The target was a DUF6624 domain-containing protein from Nocardia beijingensis.

Target sequence: MPLLRQSVAEGKADRVHLAYLDDRVRTREKRPQVYGTQSLGLGGQICLLPIETLGRVNDRRAELGLPPLKEEDIANAWTIDEILVLSITY

Starting nanobody (VHH), numbered sequentially: EVQLQASGGGLVQAGGSLRLSCAASRSILDLNELGWYRQAPGKQRELVASINFLDIIYYPDSVKGRFAISRDNAENTVYLQMNSLKPEDTAVYYCNTWDFFGRDFWGQGTQVTVSS

Structures and outcomes alike were computed rather than measured, each shift in binding reflecting how a structure prediction model scored that variant's interface.

## Step 1: W98M

W98M, in CDR3, was predicted to be neutral. The model could not place the binder reliably with either the indole or the flexible methionine, and the starting design remained the template.

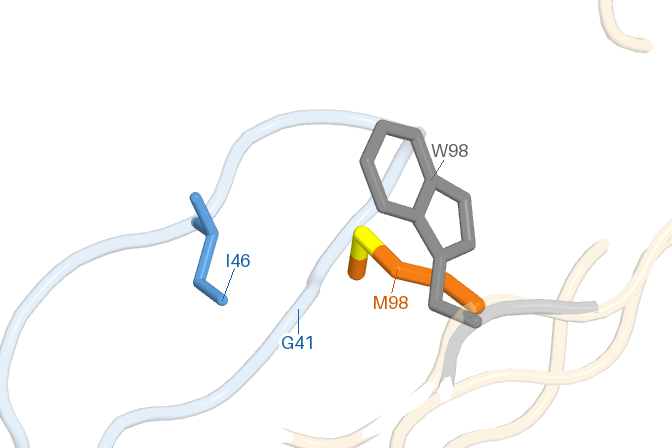
W98M near target G41 and I46, with the old binder laid onto the new pose (old side chain gray, new orange, target residues blue). Here and below, any dashes link polar atoms that lie close in one sampled model; only those that persist from model to model count as bonds in the text.

## Step 2: L29W

With L29W in CDR1, predicted binding was unchanged. The larger side chain left the pose just as uncertain, and the change was dropped.

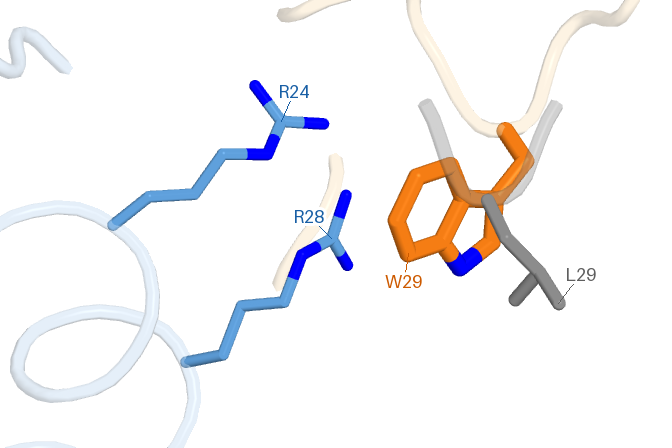
L29W with target R24 and R28.

## Step 3: L54H

L54H made CDR2 more polar and was inferior by the score. Neither version docked convincingly, so no contact could explain the decline.

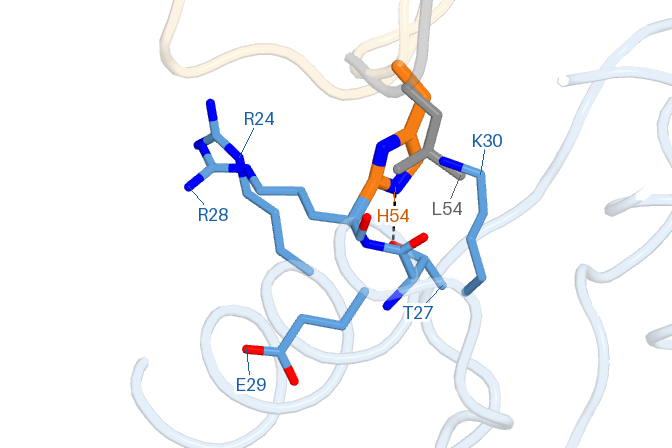
L54H with target R24 and T27 to K30.

## Step 4: N32F/L54Y/I57F

N32F/L54Y/I57F was predicted to be deleterious. These aromatic additions to CDR1 and CDR2 brought no dependable pose to interpret, and the starting design was kept.

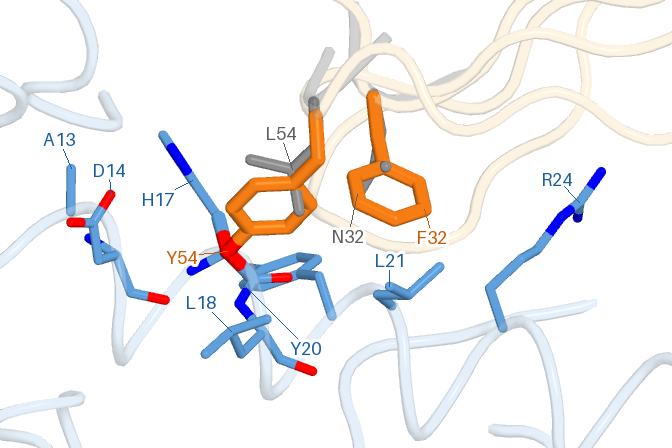
L54Y and N32F near target H17, Y20, L21 and R24, with the old binder laid onto the new pose.

## Step 5: I56F/I57F/G102R

I56F/I57F/G102R was far more likely to bind, by the model, and became the template. A well-defined interface now appeared. In CDR2, F56 lay against target L40, L86, S87 and Y90, while F57 packed against that tyrosine and hydrogen-bonded to it through the binder's backbone. In CDR3, R102 formed a hydrogen bond with target S39. The rings plausibly suited this largely hydrophobic patch, although no single change could be credited.

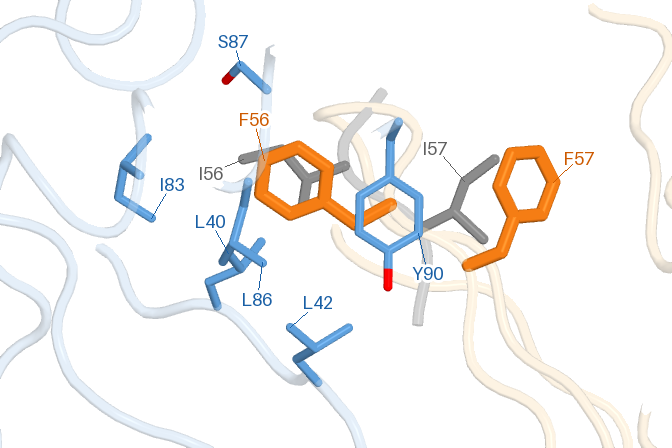
I56F and I57F with target L40, L42, I83, L86, S87 and Y90.

## Step 6: F100D

F100D, in CDR3, improved predicted binding and was carried forward. The phenylalanine had rested against target R24 and Q38. The aspartate formed a salt bridge with the first and a hydrogen bond with the second, and also touched target Y20, so a carboxylate seemed the better match for these polar neighbors. Elsewhere, binder F53 gained contact with target R24, and binder W98 left target S39.

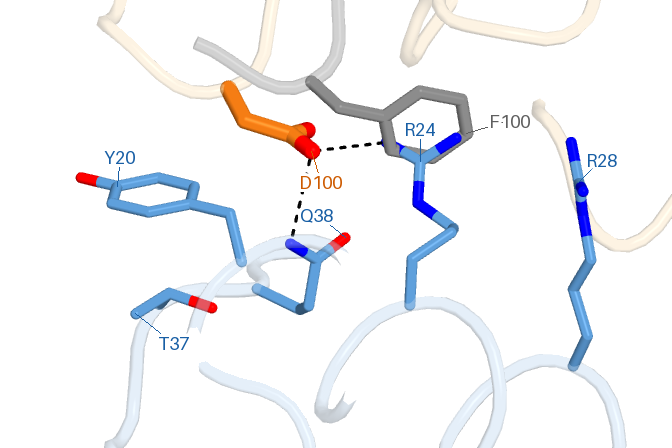
F100D with target Y20, R24, R28, T37 and Q38.

## Step 7: E33Q/R102H

E33Q/R102H sharply reduced predicted binding and was discarded. In CDR1, Q33 met target G41 as the glutamate had, though without its charge. The shorter H102 lost the hydrogen bond to target S39 and only grazed S39 and I46, while binder D100 parted from target Y20. Either the lost charge at 33 or the lost reach at 102 could have contributed.

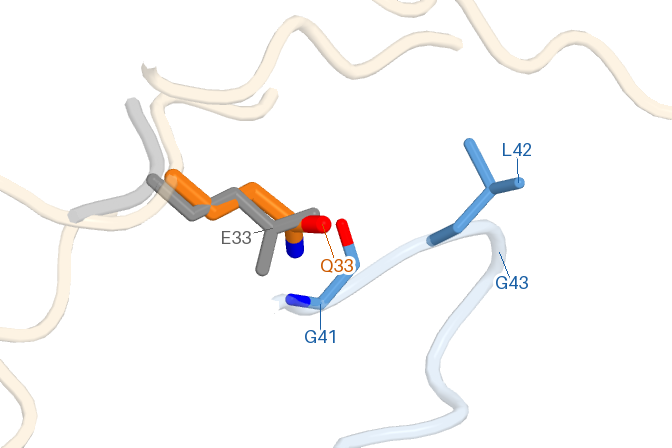
E33Q with target G41, L42 and G43.

## Step 8: F56L/F57T

F56L/F57T was inferior by the score and was not retained. Of the phenylalanine's partners on the target, L56 kept only L86. T57 merely brushed target L42 and Y90, and the backbone hydrogen bond to Y90 disappeared. Binder N32 gained a bond to the backbone of target G41, but this apparently did not offset the thinner packing.

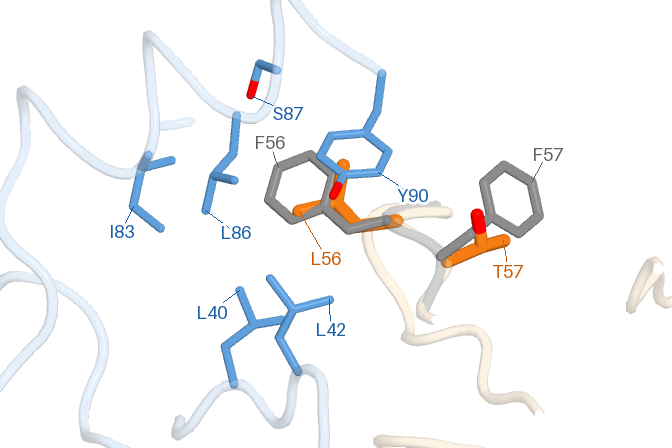
F56L and F57T with target L40, L42, I83, L86, S87 and Y90.

## Step 9: F56N/Y58V/D100S

F56N/Y58V/D100S was predicted to be strongly deleterious, leaving the template in place. The small, polar N56 reached only target Y90, and S100 gave up the salt bridge to target R24 and the hydrogen bond to Q38. V58 still met target G43, as the tyrosine had. Binder W98 gained target L40, but hydrogen bonds from binder L29, N52 and F57 were lost, suggesting a general loosening.

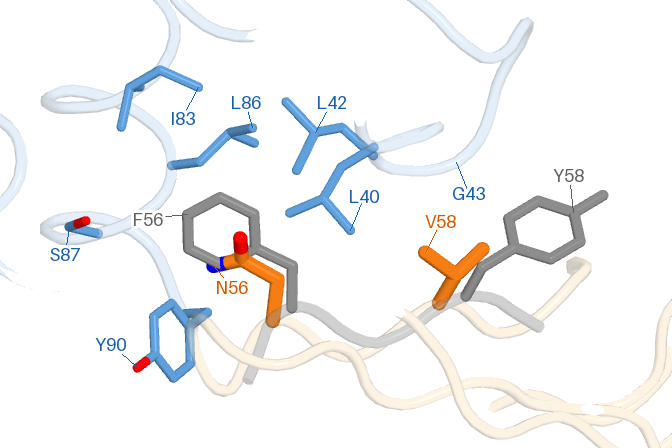
F56N and Y58V with target L40, L42, G43, L86 and Y90.

## Step 10: L31I/F56W/Y58A

L31I/F56W/Y58A was much less likely to bind, by the model, and was set aside. In the template, L31 of CDR1 had hardly reached target R24, F56 had covered the hydrophobic patch, and Y58 had rested on target G43. The variant had no trustworthy pose, so the responsible change could not be identified.

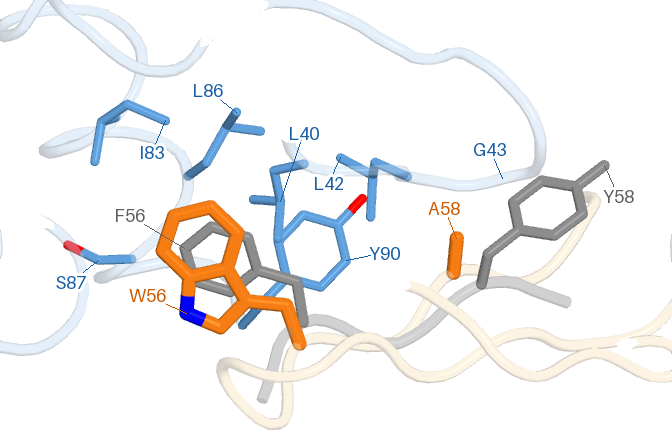
F56W and Y58A with target L40, L42, G43, L86 and Y90.

## Step 11: L54Y/F56W

L54Y/F56W was superior by the score and became the template. Whereas L54 had touched only target L40, the tyrosine also reached K30, L49 and I83 and hydrogen-bonded to the backbone of T27. W56 kept target L40 but exchanged L86, S87 and Y90 for L42, W78, E82, I83 and I88.

Binder D30 gained a salt bridge to target R24, and binder N32 engaged target L40 and G41, while binder L29 and F53 lost contacts around target R24. The larger rings probably covered more hydrophobic surface. Both changes had appeared in inferior variants, so their effects seemed to depend on context.

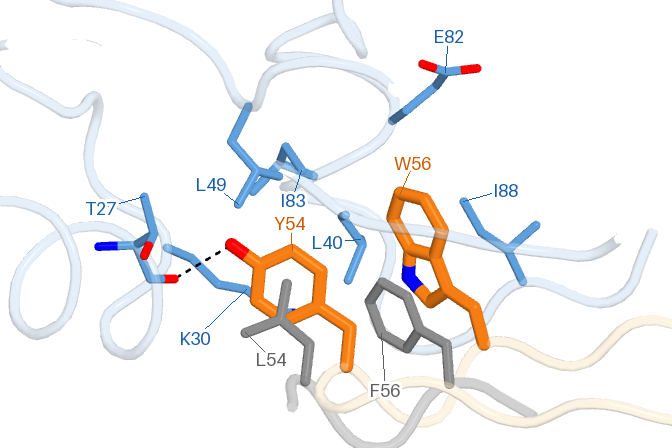
F56W and L54Y with target T27, K30, L40, L49, E82, I83 and I88.

## Step 12: Y58F

Y58F left predicted binding essentially unchanged, and the tyrosine was kept. Both rings lay against target L42, G43 and Y90, implying that the hydroxyl added little.

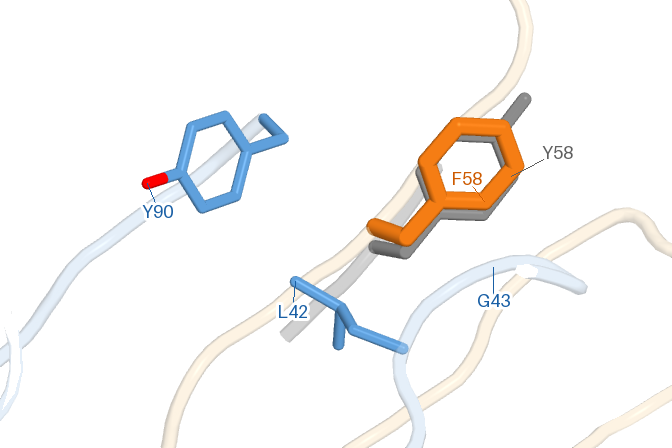
Y58F with target L42, G43 and Y90.

## Step 13: N32F/W56F/D104Q

N32F/W56F/D104Q was predicted to be beneficial and was adopted as the template. N32 had touched target L40 and hydrogen-bonded to the backbone of S39 and G41. F32 instead packed against target Q38, S39 and I46 and bonded to G41 backbone to backbone. F56 returned to target L40, L86, S87 and Y90, and position 104 in CDR3 had no persistent contact before or after.

Binder E33 gained hydrogen bonds to the backbone of target L42 and G44, and binder D30 a salt bridge to target R28. Against this, binder L29, Y54 and Y58 lost contact with target R28, L49 and L42, respectively. A closer fit of CDR1 along the target strand may have produced the gain, but no change was isolated.

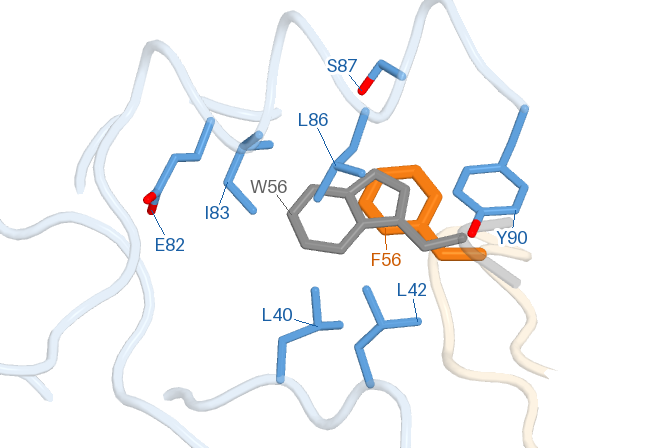
W56F with target L40, L42, E82, I83, L86, S87 and Y90.

## Step 14: N52L/Y54W/F56K

Predicted binding was greatly reduced by N52L/Y54W/F56K, which was rejected. The model no longer settled on a pose. Leucine lacked the amide with which N52 could bond to the backbone of target G41, tryptophan lacked the hydroxyl available to target T27, and lysine brought charge to a hydrophobic site. Any of these might have mattered.

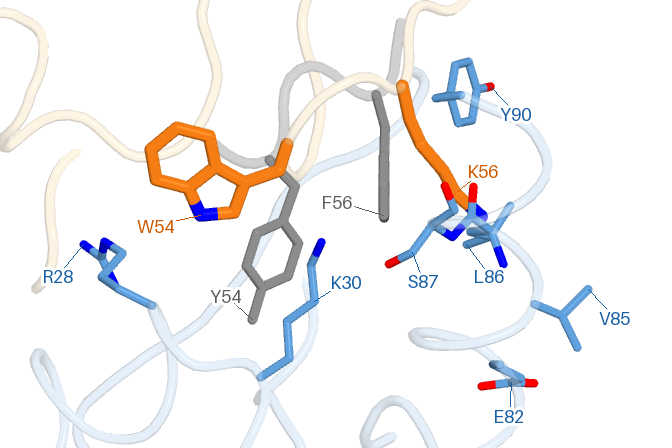
Y54W and F56K near target R28, K30, E82, L86 and Y90, with the variant laid onto the earlier design's pose.

## Step 15: S50R/N52P/F56D

S50R/N52P/F56D, all in CDR2, was far inferior by the score and was not kept. S50 and N52 had hydrogen-bonded to the backbone of target G43 and G41, but the variant could not be placed reliably. Arginine may have been too bulky there, proline could not donate a hydrogen bond, and aspartate was presumably ill suited to the leucines that F56 had covered.

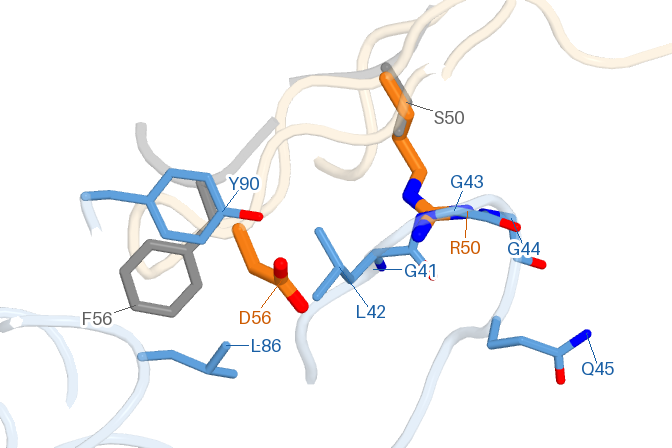
F56D and S50R near target G41 to Q45, L86 and Y90, with the variant laid onto the earlier design's pose.

## Step 16: R102K

R102K was predicted to be neutral, and the template kept its arginine. The lysine gave up the packing and hydrogen bond with target S39 and lay against target I46 instead, suggesting that this bond was dispensable.

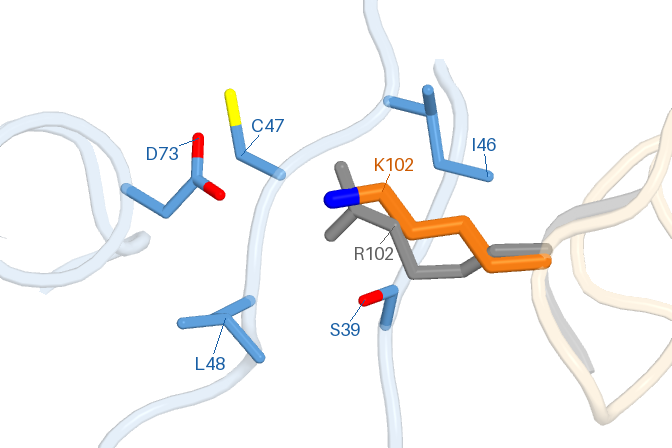
R102K with target S39, I46, C47, L48 and D73.

## The final design

The best design was that of step 13, which differed from the start by N32F/L54Y/I56F/I57F/F100D/G102R/D104Q. By the model, it was far more likely to bind, and its interface was placed with confidence.

Final sequence: EVQLQASGGGLVQAGGSLRLSCAASRSILDLFELGWYRQAPGKQRELVASINFYDFFYYPDSVKGRFAISRDNAENTVYLQMNSLKPEDTAVYYCNTWDDFRRQFWGQGTQVTVSS

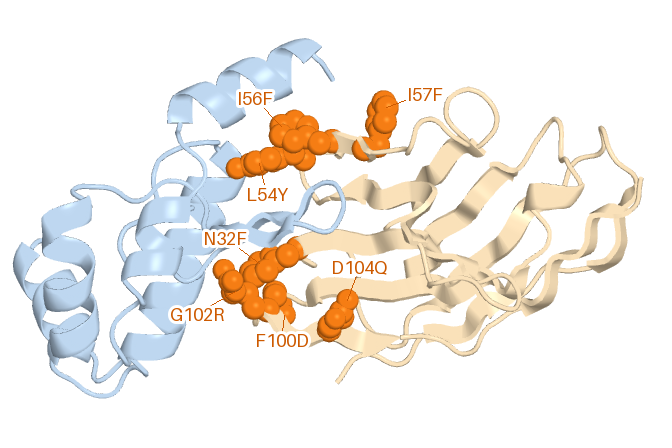
The final complex, with the target pale blue, the binder pale orange and side chains that differ from the start as orange spheres.

The predictions favored a binder that gripped the exposed backbone of target G41 to G44, using the main chain at position 32 and the polar residues E33, S50 and N52. Around this they favored aromatic packing: binder F32 against target Q38, S39 and I46, binder F53 and Y54 around target L40, and binder F56 and F57 toward target Y90. Tryptophan could also serve at 56, and phenylalanine at 58.

Acidic side chains suited the target's arginines. Binder D30 paired with R24 and R28, and F100D was the only change predicted to help on its own, although D100 was not among the final contacts. At 102, either long basic residue served.

The predictions argued against smaller, polar or charged residues at 56, against replacing E33, S50 or N52, and against trimming the rings at 57 and 58. Because those changes were made only in combination, each individual warning remained an inference.